The target is a DUF1311 domain-containing protein from Luteibacter anthropi, or possibly one domain of it. Its site is a helical surface where aromatic and aliphatic side chains lie among acidic and basic ones. The binder is a 66-residue minibinder. All structures and binding effects described here are computed predictions, not measurements.

Target sequence: MWCKSISAVLLFTTILNSSVALAKQSSADRPAEIGLRLSYQECINASGGVNPAMRDCMSVEFAFQDERLNAVYKKLMGTLVAEEKQLLRNEERSWIRHKDAACSAGDEPGQTDEVTAYDCVVIETARRAQELEHRIGK

Starting binder sequence: MRRDELVEELRSRLKQEPGYPPHMSLLEWESYLEDDDDDDLFSRFSFSSSAREIYREFKEKFKAAP

Predicted complex (target, then binder):
């Protein structure tokens, strides 16, 4: 088959590959996808909707996710040159402001407002940790 | 003591103070220690005089750290 010398098979695979641009649309809101532990959901379920019990669950998961975020932030920082370190630092300050605005309990919060805000902080912390972990993988 | 160790120690010390705000991240404490203006922190939270002294001590140590 004289057509076997057609390099089109070899070349147009690279064309297809270059058109597979990073269309990474996040579905990171699923608990397991952003790294929330199964024990968090089990703890919340077992709380029966009782605010103090839910806060206890959130406290445990927050400690884990905050340690996770801090660890990946330090690791990512260790890979960066000085200008990139400053950019990441500013980015995290902006993320803190985003988290505070998105997870605000309001001016006169009740217990339900406070636990809603706490759950929001847990989720935002896990999502941010995942985002930074993906940057190390890139 | 390194800056990251100071941040962890500050949070550990402040957790023992009455009225410690829940869910303060290590990155948030680091951000406050790096800033020259503490008005946002003290406007958001009601700290005892003991907690404020602890924070000031760590701010000075943080400025002096390499």
């Amino acid at each position: 088959m004289w057509c076997k010398s057609i390099s089109a098979v070899l070349l147009f695979t690279t064309i297809l590959n270059s058109s597979v641009a990073l269309a990474k649309q996040s579905s990171a809101d699923r608990p397991a996808e952003i790294g929330l532990r199964l024990s968090y959901q089990e703890c919340i379920n077992a709380s029966g909707g009782v605010n103090p019990a839910m806060r206890d669950c959130m406290s445990v998961e927050f400690a884990f996710q905050d340690e996770r975020l801090n660890a990946v932030y330090k690791k990512l920082m260790g890979t960066l040159v000085a200008e990139e370190k400053q950019l990441l630092r500013n980015e995290e300050r902006s993320w803190i402001r985003h988290k505070d605005a998105a997870c605000s309990a309001g001016d006169e919060p009740g217990q339900t407002d406070e636990v809603t805000a706490y759950d929001c902080v847990v989720i935002e912390t896990a999502r941010r940790a995942q985002e930074l972990e993906h940057r190390i993988g890139k | 003591m390194r800056r990251d160790e100071l941040v962890e120690e500050l949070r550990s010390r402040l957790k023992q103070e009455p009225g410690y705000p829940p869910h303060m991240s290590l990155l948030e404490w680091e951000s406050y220690l790096e800033d020259d203006d503490d008005d946002d922190l003290f406007s958001r939270f009601s700290f005892s005089s003991s907690a404020r002294e602890i924070y000031r001590e760590f701010k000075e140590k943080f400025k002096a750290a390499p």

## Trial 1: position 44

The first trial puts lysine in place of Arg44, which forms a salt bridge from the binder's third helix to target Asp100. The variant ranks about level with the start, which remains the running best. Lysine keeps the bridge, so either positive side chain seems to serve.

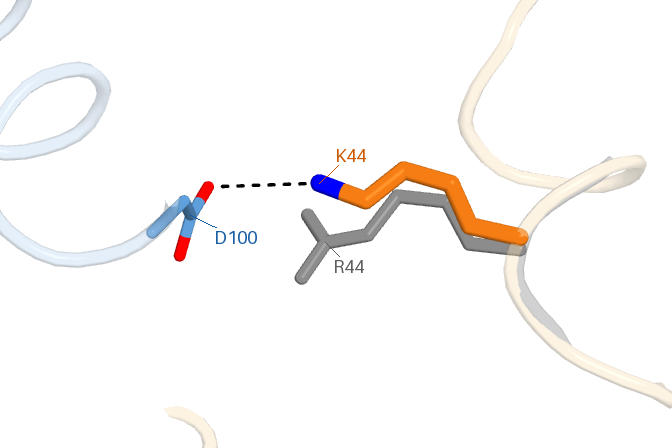
Lysine (orange) in place of binder Arg44 (gray), with target Asp100 (blue). The close-ups each come from a single predicted structure, whose polar contacts are dashed; the discussion ignores those that don't recur across predictions.

## Trial 2: position 4

Valine goes in place of Asp4, a first-helix residue that lies against target Lys74 and pairs with its charge. The design ranks lower. Valine still touches Lys74 but cannot form the salt bridge, a likely source of the cost.

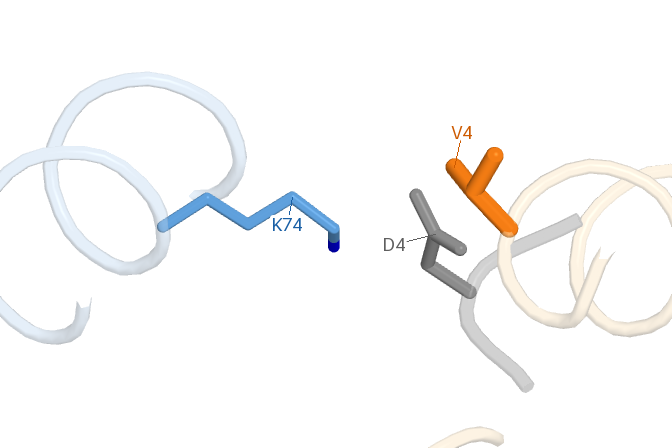
Valine in place of binder Asp4, with target Lys74.

## Trial 3: position 24

Next is phenylalanine in place of Met24, a binder loop residue that only grazes target Phe62. This ranks lower. The variant has no reliably predicted placement on the target, so contacts cannot explain the drop.

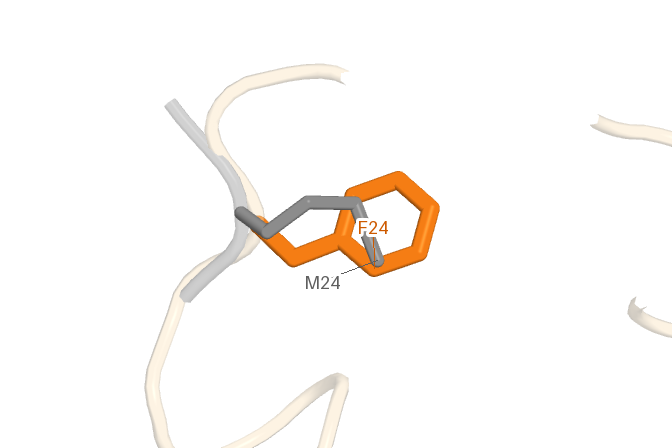
Phenylalanine in place of binder Met24, with no target residue near enough to draw.

## Trial 4: position 27

Methionine is tried in place of Leu27, which rests on target Leu69 and Tyr73 from the binder's second helix. The ranking hardly moves, and leucine stays. Methionine keeps these contacts and reaches target Glu92, while binder Asp4 no longer packs against Lys74. Another flexible hydrophobic side chain apparently fits equally well.

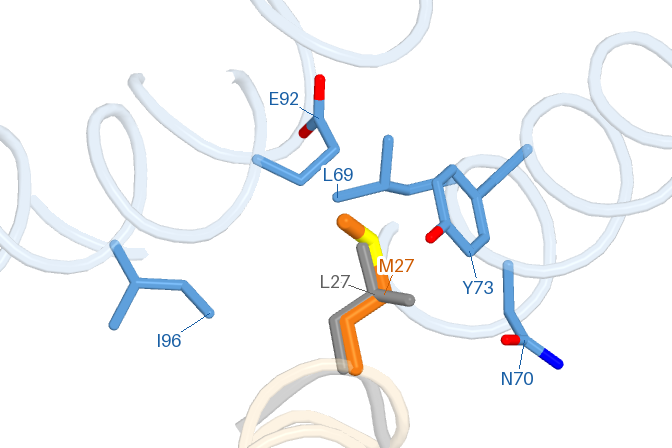
Methionine in place of binder Leu27, with target Leu69, Tyr73 and Glu92.

## Trial 5: position 28

This trial puts isoleucine in place of Glu28. The second-helix glutamate lies on target Ile96 and forms a salt bridge with Lys99, though it also sits near the like charge of Asp100. The design ranks far lower, and its position on the target becomes uncertain. Losing the partner for Lys99 may outweigh any relief from repulsion.

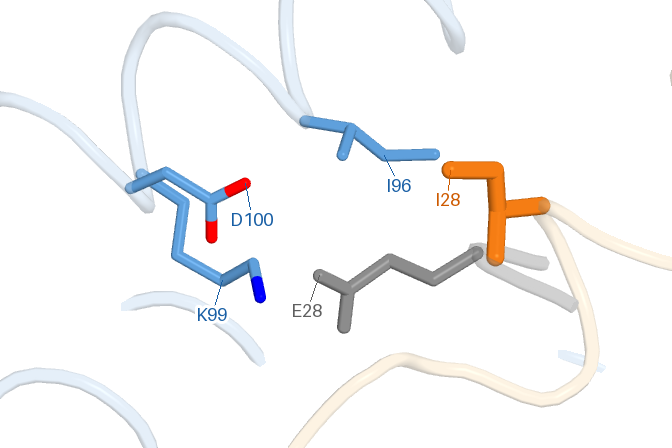
Isoleucine in place of binder Glu28, with target Ile96, Lys99 and Asp100.

## Trial 6: position 31

Leucine goes in place of Ser31, which makes only glancing contact with target Arg93 and Ile96 from the second helix. The variant ranks far higher and becomes the running best.

Leucine nestles against target Arg89, Glu92 and Arg93. Though charged at their tips, these side chains have hydrocarbon stems, which leucine probably covers better than little serine can. Elsewhere, binder Glu30 gains a salt bridge to target Lys74, Asp4 loses its packing there, and binder Glu34 loses its bridge to Arg93.

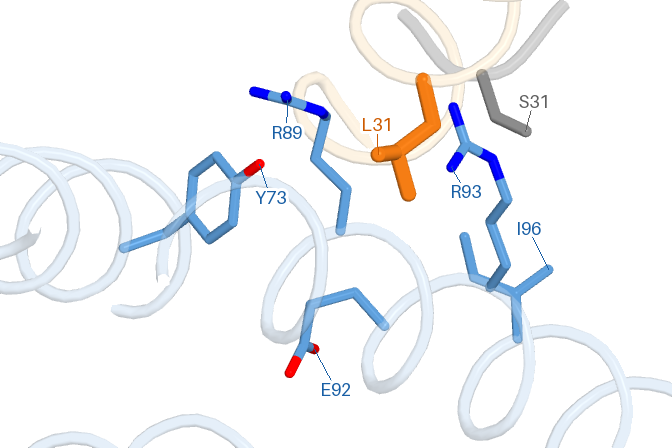
Leucine in place of binder Ser31, with target Arg89, Glu92, Arg93 and Ile96.

## Trial 7: position 27

Asparagine is tried in place of Leu27, which now touches target Glu92 as well as Leu69 and Tyr73. The result ranks far lower. Asparagine keeps Tyr73 and hydrogen-bonds to Glu92 but loses Leu69, and binder Glu34 stops packing against target Arg89. Since methionine was tolerated, this spot seems to need hydrophobic bulk more than a hydrogen bond.

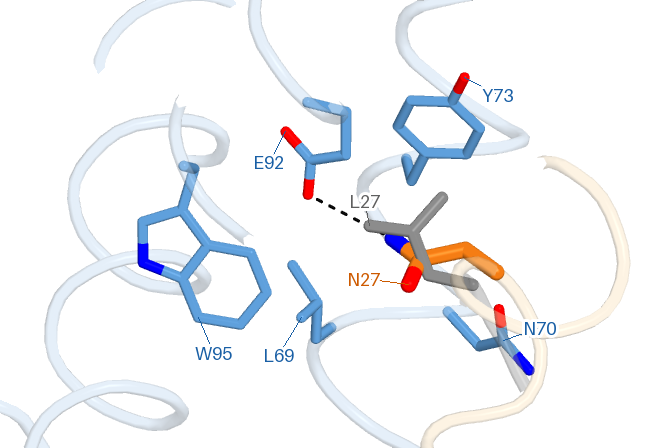
Asparagine in place of binder Leu27, with target Leu69, Tyr73 and Glu92.

## Trial 8: position 31

The replacement is tryptophan in place of Leu31, the binder residue lying across target Arg89, Glu92 and Arg93. It ranks far below the running best. Tryptophan contacts Arg93 and Ile96 instead, and binder Leu27, Glu30 and Glu34 each lose an interaction. The large rings probably cannot sit where leucine does and unsettle the helix around them.

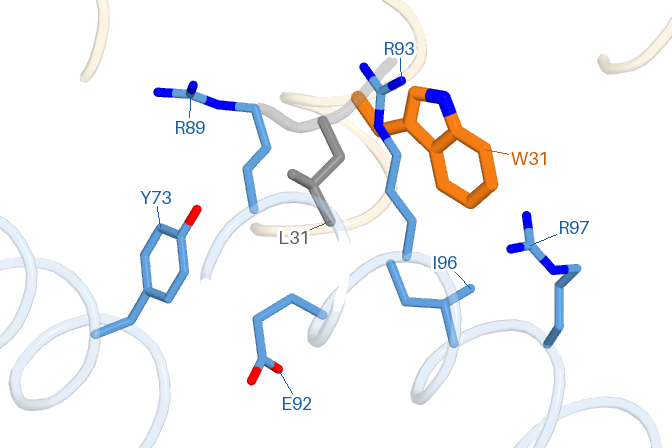
Tryptophan in place of binder Leu31, with target Arg89, Glu92, Arg93 and Ile96.

## Trial 9: position 26

Threonine goes in place of Leu26, a second-helix residue that leans on target Asn70 and hydrogen-bonds through its backbone to Asp66. The design ranks far lower. Threonine keeps these interactions and adds a hydrogen bond to Asp66, while binder Glu34 loses its packing on target Arg89. The contacts do little to explain so large a fall, though β-branched threonine generally suits helices poorly.

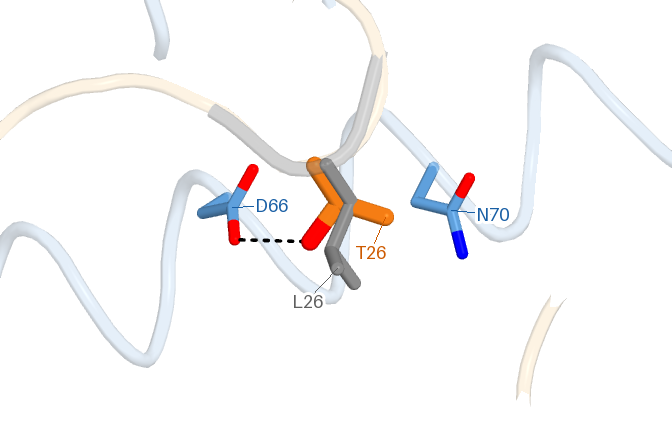
Threonine in place of binder Leu26, with target Asp66 and Asn70.

## Trial 10: position 23

This trial puts alanine in place of His23, a binder loop residue resting on target Tyr118. The two designs rank about the same, so histidine stays. Alanine touches target Phe62, Tyr118 and Val121, while binder Glu34 loses its packing on Arg89 and binder Asp35 its salt bridge to Arg93. Histidine's polar ring seems to offer this hydrophobic patch nothing essential.

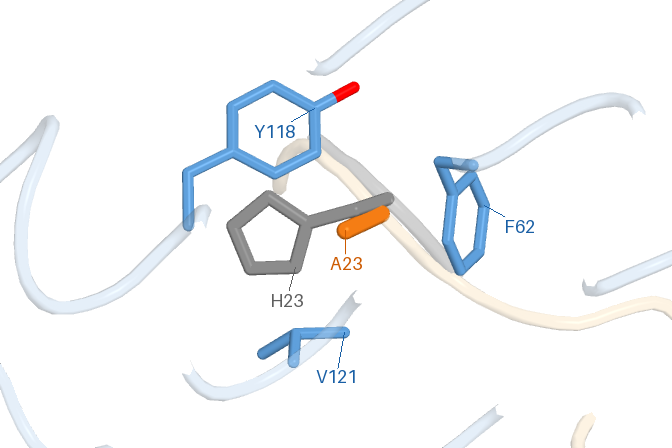
Alanine in place of binder His23, with target Phe62, Tyr118 and Val121.

## Trial 11: position 4

Arginine is tried in place of Asp4, which by now only brushes target Lys74. This variant ranks lower. Arginine makes just a faint contact with target Asn70. Both replacements here remove a negative charge near Lys74, which may matter even without a close salt bridge.

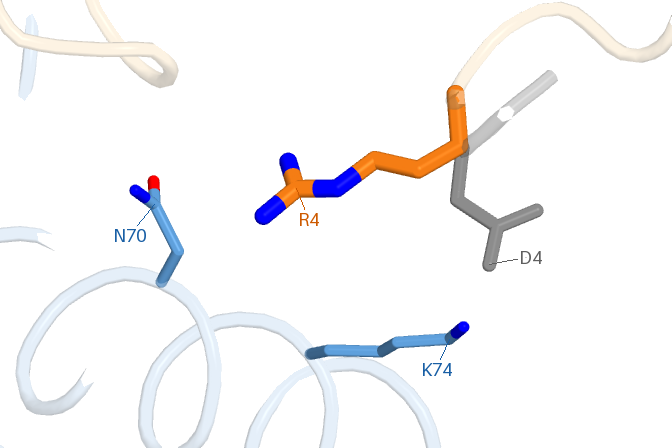
Arginine in place of binder Asp4, with target Asn70 and Lys74.

## Trial 12: position 23

Phenylalanine goes in place of His23, whose ring lies against target Tyr118. The design ranks higher and takes over as the running best. The new ring contacts target Met58, Ser59, Phe62 and Tyr118, and binder Pro22 now settles on Tyr118 too. A large nonpolar ring likely covers this patch more fully than either histidine or alanine.

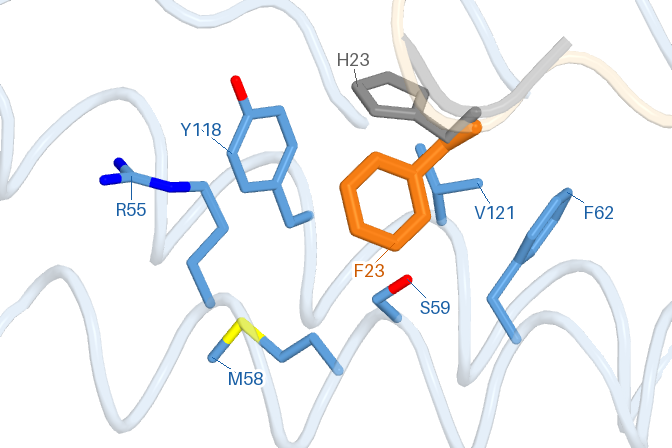
Phenylalanine in place of binder His23, with target Met58, Ser59, Phe62 and Tyr118.

## Trial 13: position 28

Next comes tryptophan in place of Glu28, which still lies on target Ile96, paired with Lys99 and close to Asp100. The variant ranks far lower. Tryptophan keeps the Ile96 contact but has no charge to offer Lys99. Together with the isoleucine result, this suggests that hydrophobic contact cannot substitute for the salt bridge.

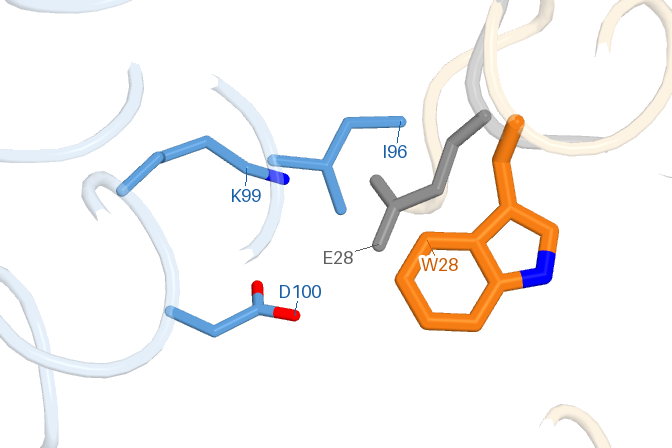
Tryptophan in place of binder Glu28, with target Ile96, Lys99 and Asp100.

## Trial 14: position 8

This trial puts arginine in place of Glu8, in the first helix. The glutamate paired with target Lys74 at the start but has no steady partner now. Ranking higher, the variant becomes the running best. Arginine forms a salt bridge with target Glu67, so reversing the charge probably turns an idle residue into a useful one.

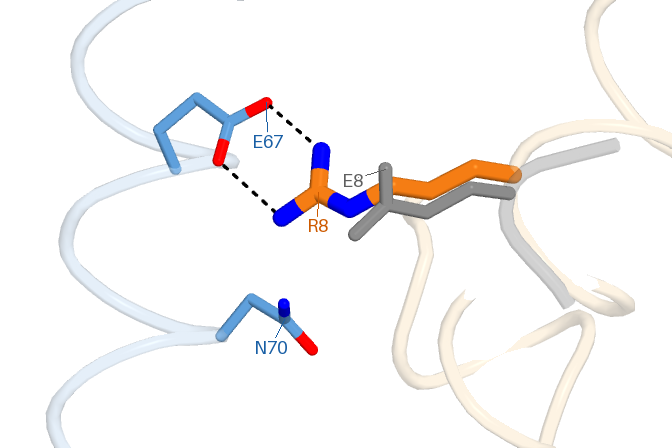
Arginine in place of binder Glu8, with target Glu67 and Asn70.

## Trial 15: position 45

Tyrosine is tried in place of Phe45, a binder loop residue with no consistent target contact. The ranking is essentially unchanged, and phenylalanine stays. Tyrosine just reaches target Asp100, and binder Phe23 gains contact with target Val121. The added hydroxyl seems too peripheral to matter.

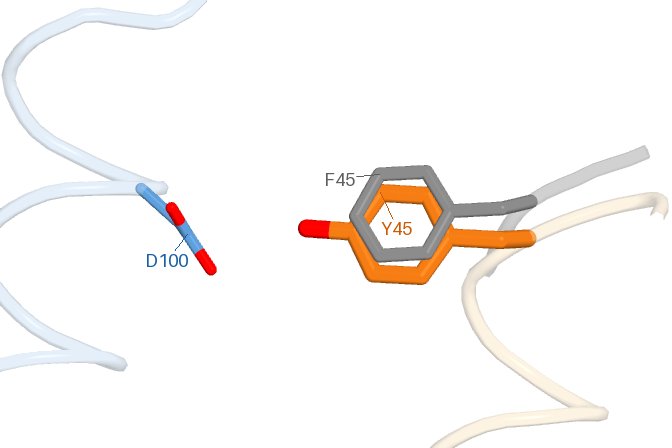
Tyrosine in place of binder Phe45, with target Asp100.

## Trial 16: position 26

Alanine goes in place of Leu26, which now lies against both Asp66 and Asn70 of the target and retains its backbone hydrogen bond to Asp66. The design ranks lower. That bond and the Asn70 contact survive, but the packing on Asp66 goes, as do the salt bridges from binder Arg8 and Asp35. Both smaller replacements rank lower, suggesting that leucine's bulk helps seat the binder.

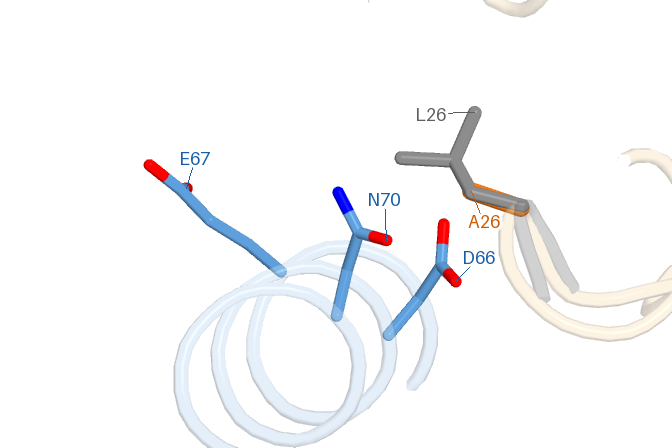
Alanine in place of binder Leu26, with target Asp66, Glu67 and Asn70.

## Trial 17: position 25

The replacement is threonine in place of Ser25, a binder loop residue lightly touching target Phe62 and Asp66. It ranks on a par with the running best and is not kept. Threonine sits more closely on Phe62, but an extra methyl group apparently adds little.

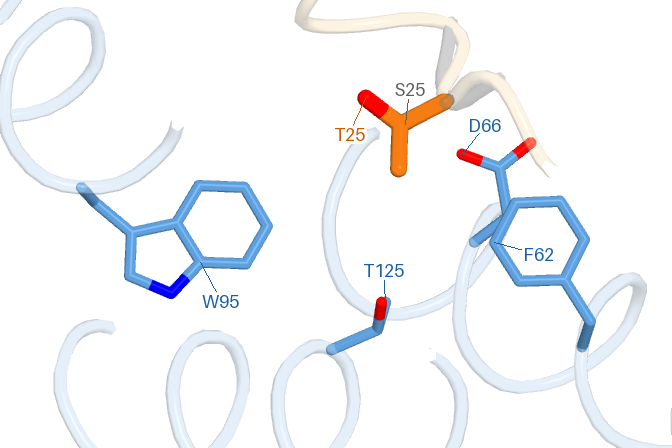
Threonine in place of binder Ser25, with target Phe62 and Asp66.

## Trial 18: position 22

Glutamate is tried in place of Pro22, which rests on target Tyr118 from the binder's loop. The variant ranks far lower, with no dependable prediction of how it docks. Proline may both stiffen the loop and give the tyrosine a nonpolar face, neither of which glutamate does well.

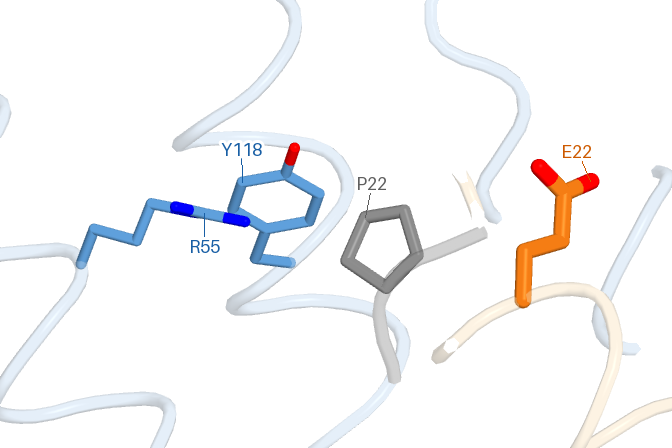
Glutamate in place of binder Pro22, overlaid on the earlier design's pose, with target Arg55 and Tyr118.

## The resulting design

The overall best carries leucine in place of Ser31, phenylalanine in place of His23 and arginine in place of Glu8. It ranks far higher than the start, and its interface is predicted with confidence.

Final binder sequence: MRRDELVRELRSRLKQEPGYPPFMSLLEWELYLEDDDDDDLFSRFSFSSSAREIYREFKEKFKAAP

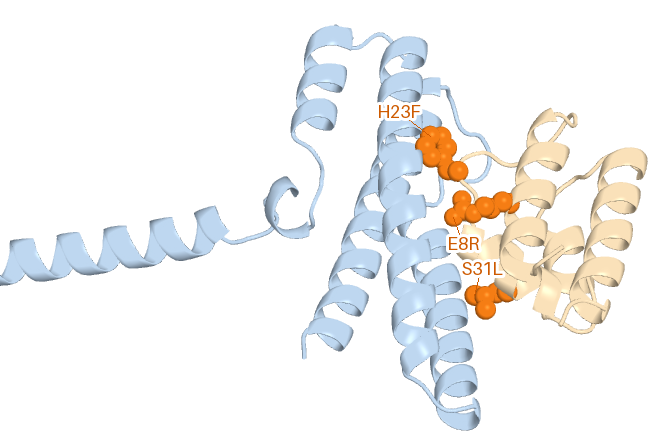
The whole final complex, with the target pale blue, the binder pale orange and the side chains that differ from the start as orange spheres.

## What the target wants

The predictions favor an interface carried by the binder's second helix and the loop before it, with well-fitted hydrophobic side chains. These are phenylalanine at 23 on the target's Met58, Phe62 and Tyr118 patch, proline at 22 on Tyr118, leucine at 26 against Asp66 and Asn70, leucine or methionine at 27 on Leu69 and Tyr73, and leucine at 31 across Arg89, Glu92 and Arg93.

Around these, they favor complementary charges: glutamate at 28 for target Lys99, arginine at 8 for Glu67, arginine or lysine at 44 for Asp100, and aspartate at 4 near Lys74. Binder Arg11, Glu30, Glu34 and Asp35 also form modelled salt bridges, but no trial tests them.

The predictions argue against small or polar side chains at 26, asparagine at 27, tryptophan at 31, phenylalanine at 24, glutamate at 22, and giving up the negative charge at 28 or 4.